The target is bS18, a protein of the small subunit of the bacterial ribosome. Its site for this nanobody combines a largely polar stretch of loop and helix with a second helix that runs into a mostly hydrophobic loop. All structures and binding effects described here are computed, and none has been measured.

Target sequence: MAYRRRKKKIKKCRLCEMKLDYVDYKDTRLLSEFLTDKGKIIPKRLTGNCSKHQRMVKVAIKRARQMGLLPYLKI

Starting nanobody: QLQLVESGGGLVQAGGSLRLSCTASGSTYSMGWFRQGPGKEREFVASIDVGGGSTYYVDSVKGRFTISRDNAKNTLYLQMNSLKSEDTAVYYCAALVYESGKYYLHWGKGTRVTVSS

Predicted complex (target, then binder):
Amino acid sequence: MAYRRRKKKIKKCRLCEMKLDYVDYKDTRLLSEFLTDKGKIIPKRLTGNCSKHQRMVKVAIKRARQMGLLPYLKI
Amino acid sequence: QLQLVESGGGLVQAGGSLRLSCTASGSTYSMGWFRQGPGKEREFVASIDVGGGSTYYVDSVKGRFTISRDNAKNTLYLQMNSLKSEDTAVYYCAALVYESGKYYLHWGKGTRVTVSS
């Protein structure tokens, strides 16, 4: 049984398409797109981010959390 | 649309105190203060969660600044003591709103604080 292909599931790095050289911790709207409803950081395989931008997003989210601008992971 | 109105800025001598206020036109989650000094990027100063139990400060203001909020008045405060010339900046009120699964950070127009030495 062959997998239904991933035509609709190909995810390009949106941040590369936006040509972002920097991910701002104050851009909580953008960062929210990379959090689950429970505040967990969405892993790279599910975001479609390149490794560079995934690291930038992770750093920005962690910084925002330390400043109370985004939630921490909840159990 | 959420509106944030700051007040309380002014000129003060080093070592002095000021109290900033910010009134929000509607419900918010976390609120905070940012500042932008001459030739610098806007930087985080302090924040407080919706319940008032968790506060956060940048290291340079710990022990000198106190953030608080009065949810009955929709008002955020920043008590600034032991002011230094390095604290000279435009101070911006910020408020976090959760809507449609996203956190939006709203900004006030700012209030100027000048600390003379």

Residues are numbered sequentially along each chain, without an antibody numbering scheme. The starting design is the first baseline, and a variant replaces the baseline only when it is predicted to bind better.

Arginine in place of both Lys102 and Tyr104 of the binder is predicted to impair binding. In the baseline, Lys102 forms a salt bridge with target Glu33 and lies near target Arg29, against which Tyr104 rests. The variant has no reliable pose, so repulsion from Arg29 is only a possible cause.

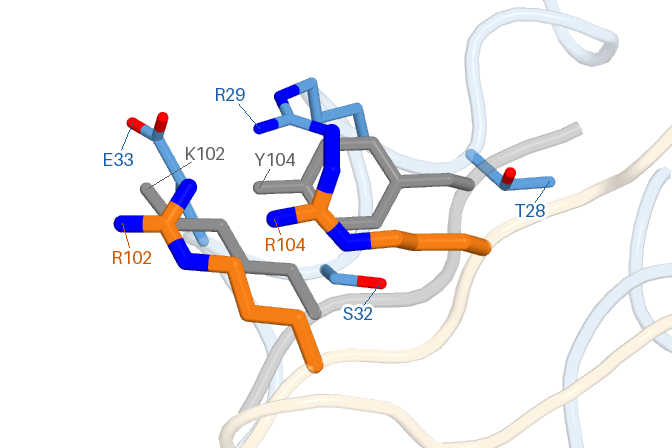
Arginine in place of binder Lys102 and Tyr104, with old side chains gray, new ones orange, and target Thr28, Arg29, Ser32 and Glu33 blue. Dashes in these pictures mark polar contacts in a single prediction; the text goes by what most predictions agree on, which may be fewer bonds.

Glutamine in place of binder Tyr104 is predicted to destabilize the complex. Its contacts are uncertain, but glutamine is neutral, which suggests that losing the ring against target Arg29 is costly even without added charge.

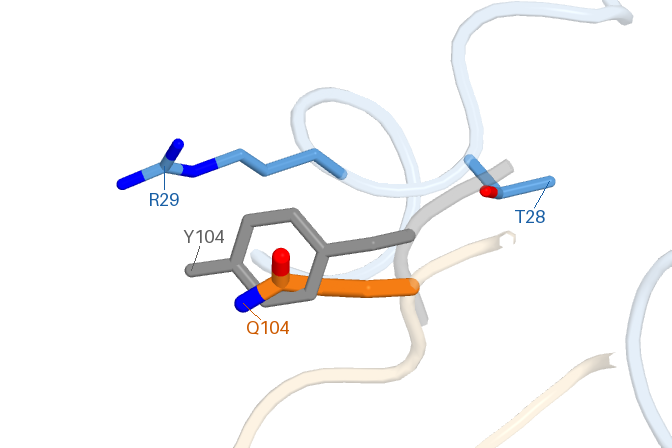
Glutamine in place of binder Tyr104, with target Thr28 and Arg29.

With arginine in place of binder Tyr104 as the only mutation, binding is predicted to diminish. No dependable pose emerges. An aromatic face can stack against the flat guanidinium group of target Arg29, and another cation is probably a poor substitute.

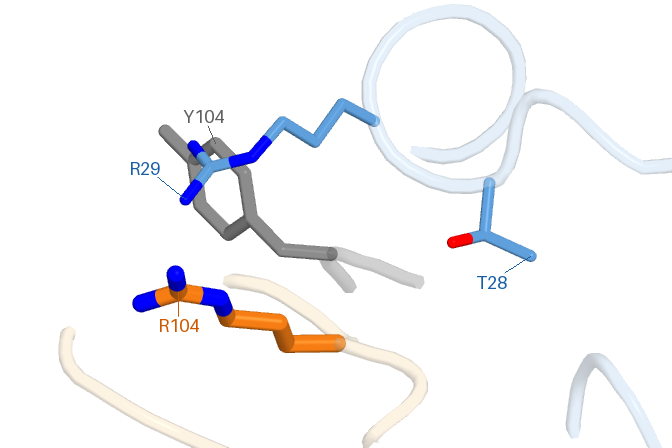
Arginine in place of binder Tyr104, with target Thr28 and Arg29.

Valine in place of binder Leu96 is predicted to improve binding. Leucine touches target Thr28, whereas the shorter valine meets target Leu69. The more hydrophobic partner may account for the gain, which comes although binder Phe44 loses a backbone hydrogen bond to target Tyr25. This variant becomes the baseline.

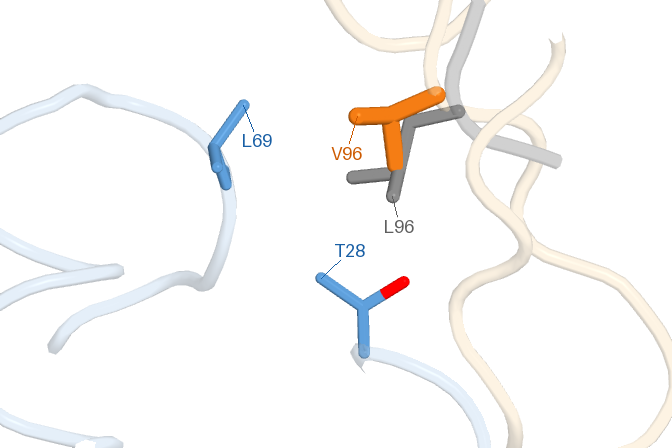
Valine in place of binder Leu96, with target Thr28 and Leu69.

Arginine in place of binder Lys102 is predicted to impair binding. Both side chains lie against target Ser32 and form a salt bridge with target Glu33. Arginine also presses against Glu33 but brings its charge near target Arg29, so it may add repulsion for little return.

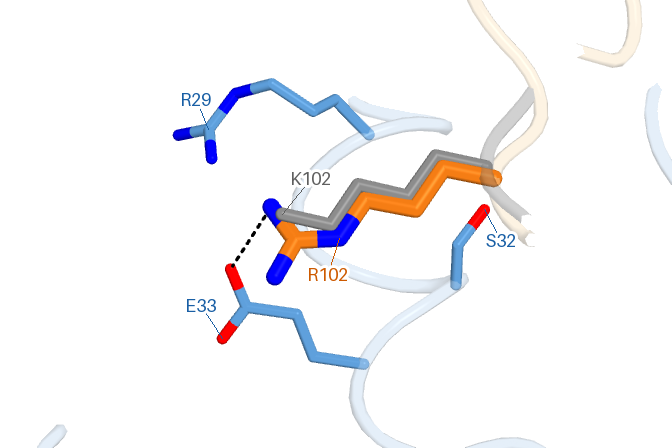
Arginine in place of binder Lys102, with target Arg29, Ser32 and Glu33.

Aspartate in place of binder Gly52 is predicted to stabilize the complex. Neither residue keeps a steady contact with the target, and the salt bridge from binder Lys102 to target Glu33 disappears, so the contacts do not explain the gain. Asp52 joins Val96 in the baseline.

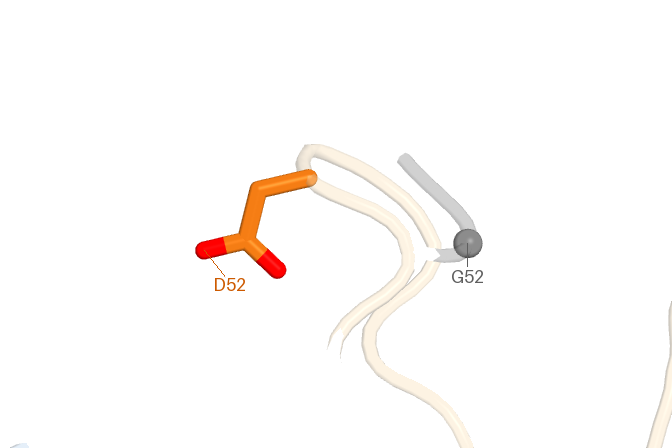
Aspartate in place of binder Gly52, with the old binder laid onto the new pose and no target residue near enough to draw.

A variant with isoleucine in place of binder Tyr29 and serine in place of Tyr104 is predicted to diminish binding sharply. Tyr29 grazes the target loop from Gly68 to Pro71, while isoleucine has no lasting contact. Serine still touches target Arg29 and hydrogen-bonds to it, and binder Lys102 regains its salt bridge. These polar gains apparently cannot make up for the lost rings, though the cost of each is not separated here.

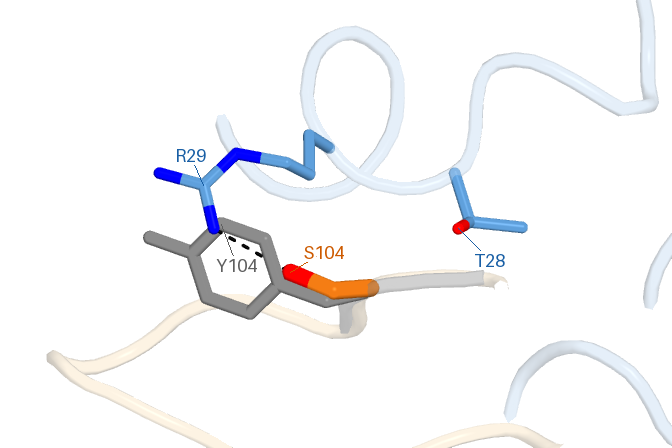
Serine in place of binder Tyr104, with target Thr28 and Arg29.

Threonine in place of binder Val97, together with arginine in place of Tyr104, is predicted to destabilize the complex severely. The variant cannot be placed with confidence. It removes the ring beside target Arg29, a change already unfavorable alone. Val97 has no steady target contact, so any further cost from threonine may be indirect.

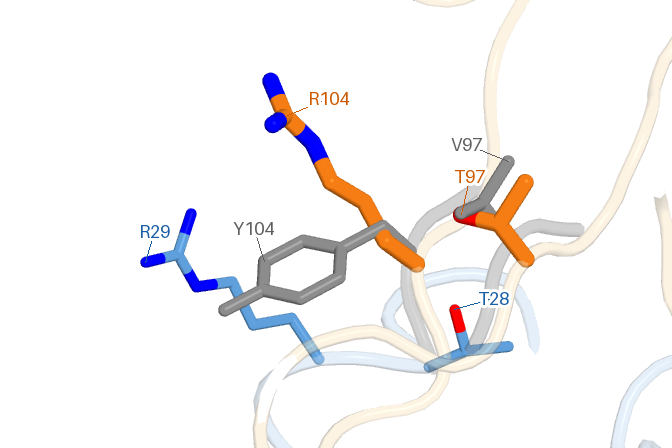
Arginine in place of binder Tyr104 and threonine in place of Val97, with target Thr28 and Arg29.

Phenylalanine in place of binder Tyr29 and leucine in place of Asp49 are together predicted to boost binding. Where tyrosine only brushes the loop, phenylalanine settles against target Leu70 and Pro71. Leucine reaches target Gly68 from a position where aspartate has no steady partner. Both mutations offer nonpolar surface to a nonpolar loop, a plausible source of the gain, although neither can be credited alone. Both enter the baseline.

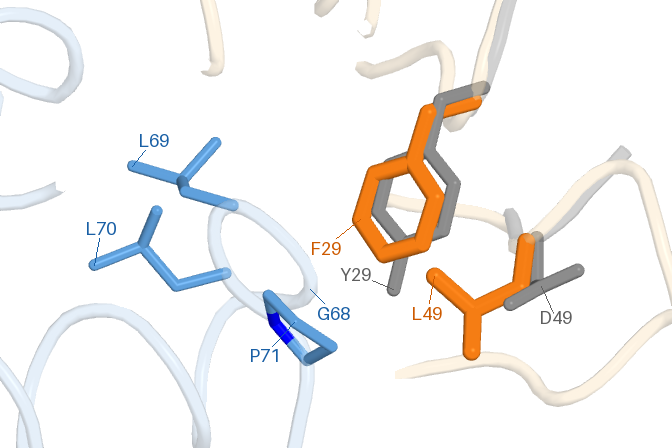
Phenylalanine in place of binder Tyr29 and leucine in place of Asp49, with target Gly68, Leu69, Leu70 and Pro71.

On this baseline, arginine in place of binder Lys102 is predicted to leave binding about the same. Lysine now touches only target Ser32. Arginine keeps that contact and adds packing and a salt bridge with target Glu33, while approaching target Arg29. Because the bridge is a gain in this background, it may offset the repulsion. Lysine stays.

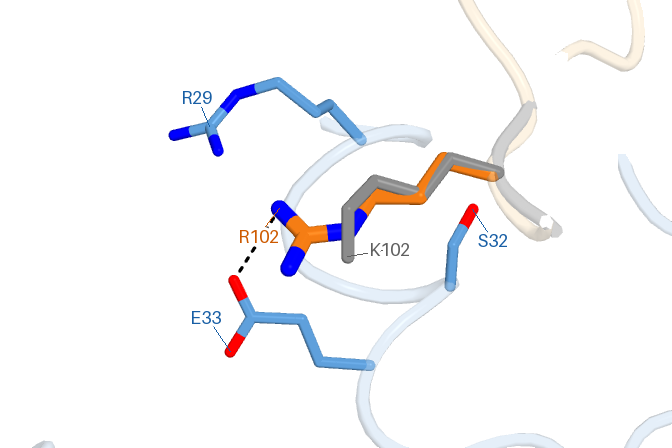
Arginine in place of binder Lys102, with target Arg29, Ser32 and Glu33.

Methionine in place of binder Ser47 makes little predicted difference. Serine hydrogen-bonds to the backbone of target Met67, whereas methionine lies across target Met67, Gly68 and Leu69. The packing seems to be worth about as much as the bond it replaces, and the baseline keeps serine.

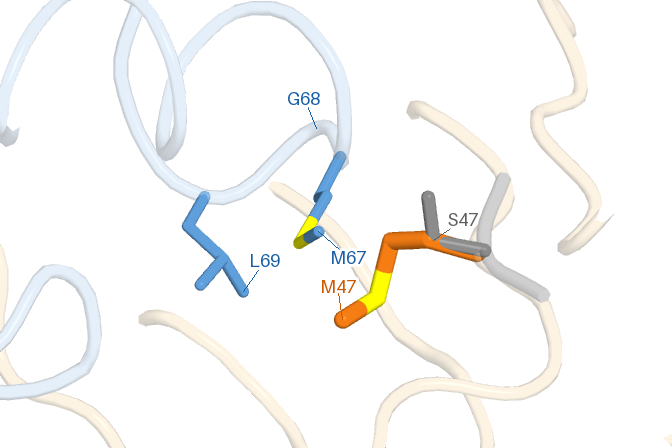
Methionine in place of binder Ser47, with target Met67, Gly68 and Leu69.

Glycine in place of binder Ser30, paired with tryptophan in place of Leu105, is predicted to impair binding greatly. In the baseline, Ser30 hydrogen-bonds to the backbone of target Gly68, and Leu105 touches target Lys26 while its backbone bonds to target Thr28. Glycine lacks the hydroxyl and tryptophan may be too bulky, but without a trustworthy pose both explanations are tentative.

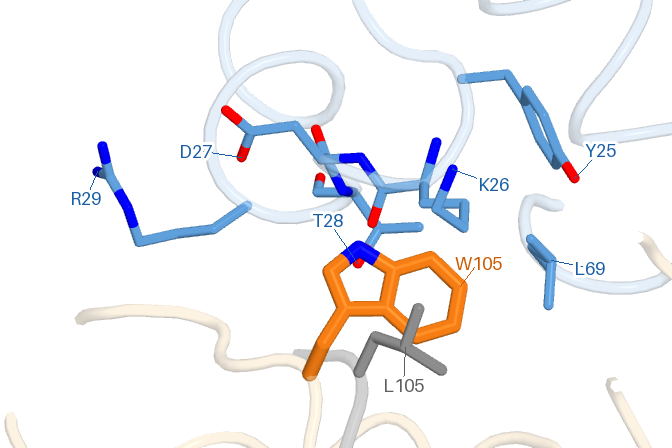
Tryptophan in place of binder Leu105, with the variant laid onto the earlier design's pose beside target Tyr25 to Arg29 and Leu69.

Isoleucine in place of binder Leu49 and arginine in place of Tyr104 are predicted to destabilize the complex markedly. Isoleucine preserves the contact with target Gly68, although binder Tyr56 loses its contact with target Met67. Arginine occupies the ring's place against target Arg29, setting like charges side by side. That pairing probably contributes, but a cost from isoleucine cannot be excluded.

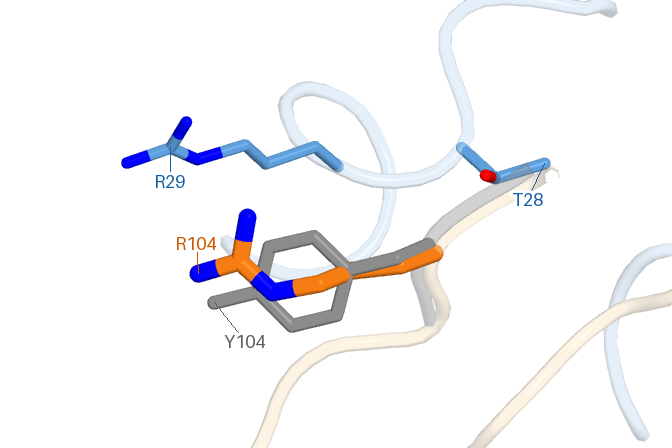
Arginine in place of binder Tyr104, with target Thr28 and Arg29.

With histidine in place of binder Tyr98 and arginine in place of Tyr104, binding is predicted to diminish steeply. Histidine retains the tyrosine's hydrogen bond to target Lys74 but not its packing there. Arginine still touches target Arg29, and binder Lys102 parts from target Ser32. Thinner packing may compound the loss of the ring at position 104.

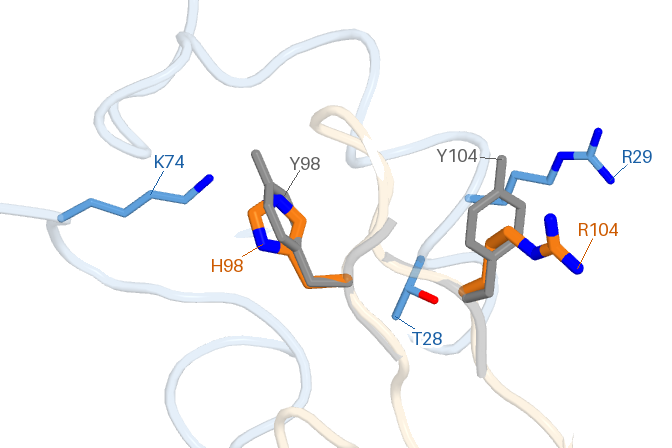
Arginine in place of binder Tyr104 and histidine in place of Tyr98, with target Thr28, Arg29 and Lys74.

Aspartate in place of binder Tyr103 is predicted to impair binding severely. This tyrosine links the two parts of the site: its backbone hydrogen-bonds to target Thr28, Arg29 and Ser32, and it rests on target Leu70 and Pro71. The variant's pose is unresolved, but a short, charged side chain is presumably ill suited to covering that hydrophobic patch.

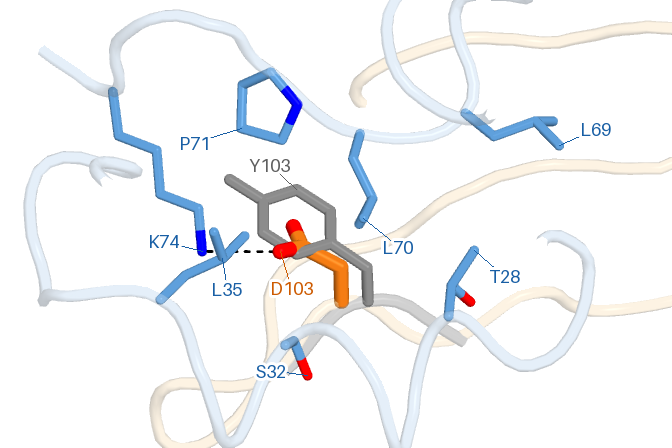
Aspartate in place of binder Tyr103, with target residues including Thr28, Ser32, Leu70 and Pro71.

Serine in place of binder Tyr104, now on its own, is predicted to destabilize the complex. A hydrogen bond to target Arg29 replaces the ring's packing, and binder Lys102 comes into contact with that arginine. A broad face against Arg29 appears to be worth more than a small polar partner.

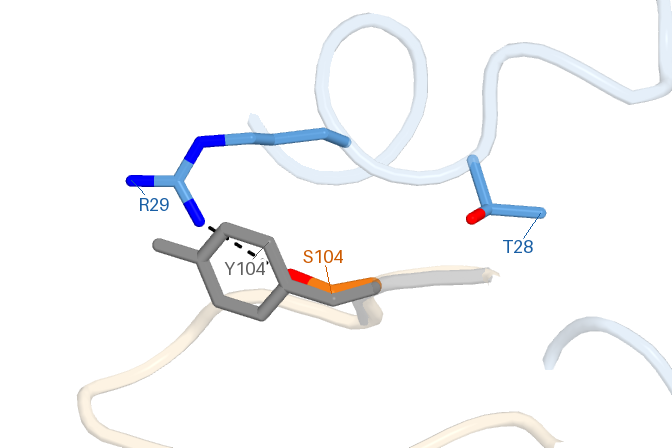
Serine in place of binder Tyr104, with target Thr28 and Arg29.

Glutamine in place of binder Gly101 leaves predicted binding essentially unchanged. Either residue only skims target Ser32. Binder Lys102 recovers its salt bridge with target Glu33 to no evident benefit, which suggests that this bridge counts for little. The mutation is not carried forward.

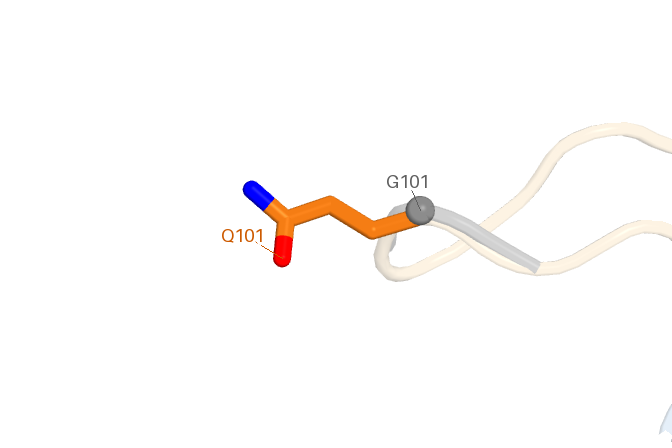
Glutamine in place of binder Gly101, with no target residue near enough to draw.

Asparagine in place of binder Tyr56, combined with phenylalanine in place of Tyr104, is predicted to be roughly neutral. Asparagine trades packing along target Gln66, Met67 and Gly68 for a hydrogen bond to the Gln66 backbone. Phenylalanine keeps a ring on target Arg29, and binder Leu105 gains contact with target Leu69. The hydroxyl of Tyr104 therefore looks dispensable, although the two mutations could be offsetting each other. The baseline stands.

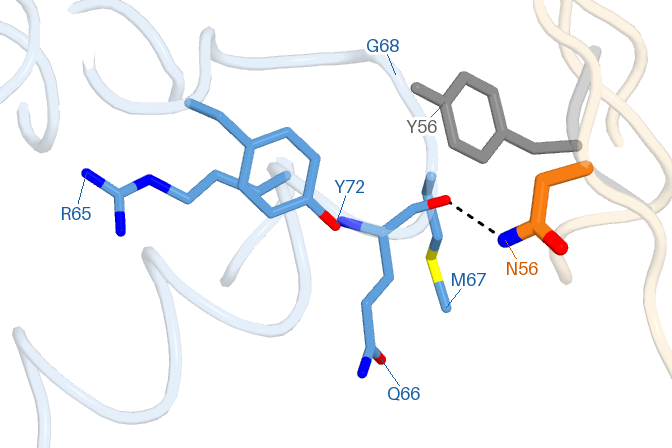
Asparagine in place of binder Tyr56, with target Arg65, Gln66, Met67, Gly68 and Tyr72.

Leucine in place of binder Phe29 and serine in place of Tyr103 are predicted to diminish binding greatly. Both original rings cover target Leu70 and Pro71. Removing them probably leaves the patch poorly matched, but the variant yields no reliable pose, and the share of each mutation is unknown.

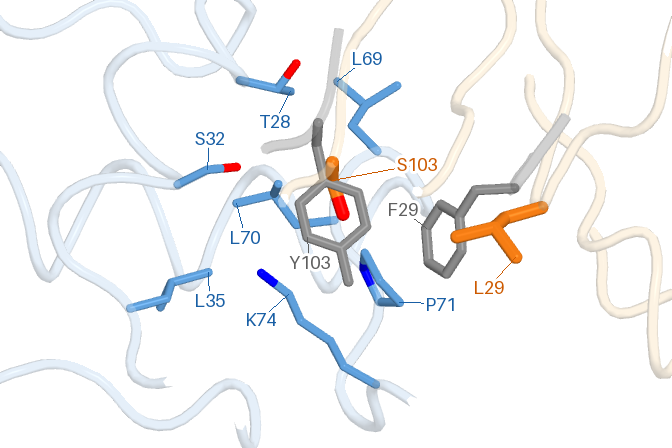
Serine in place of binder Tyr103 and leucine in place of Phe29, with target residues including Thr28, Ser32, Leu70 and Pro71.

The best design overall has phenylalanine in place of Tyr29, leucine in place of Asp49, aspartate in place of Gly52 and valine in place of Leu96. It is predicted to bind far better than the starting nanobody, and its interface is modelled with confidence.

Final nanobody: QLQLVESGGGLVQAGGSLRLSCTASGSTFSMGWFRQGPGKEREFVASILVGDGSTYYVDSVKGRFTISRDNAKNTLYLQMNSLKSEDTAVYYCAAVVYESGKYYLHWGKGTRVTVSS

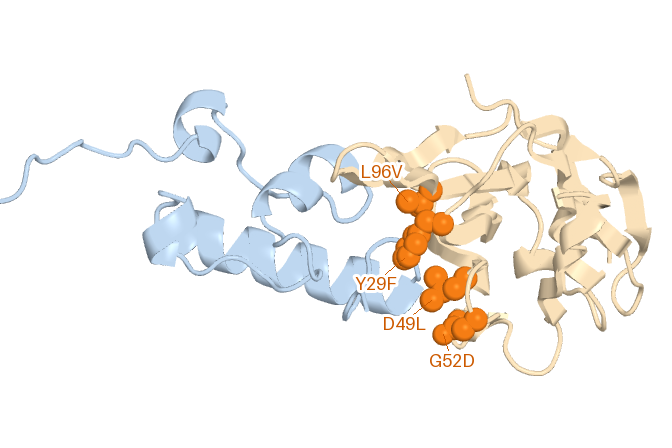
The whole final complex, with the target pale blue, the binder pale orange, and side chains that differ from the start shown as orange spheres.

For this target, the predictions favor a binder that covers the hydrophobic loop with nonpolar side chains: aromatic Phe29 and Tyr103 on target Leu70 and Pro71, Leu49 on target Gly68, and a compact Val96 on target Leu69. Hydrogen bonds from binder Ser30 and the backbones of Tyr103 and Leu105 accompany this packing. Binder Asp52 is also favored, for no reason visible in the contacts, while positions 47 and 101 tolerate the alternatives tried.

On the polar side of the site, the predictions favor an aromatic ring at binder position 104 against target Arg29, and give little reward for a salt bridge to target Glu33. They argue against arginine, glutamine or serine at binder position 104, against a small polar or acidic residue at 103, and against combining glycine at 30 with tryptophan at 105. Arginine at binder position 102, close to the positive charge of target Arg29, is predicted to be neutral at best.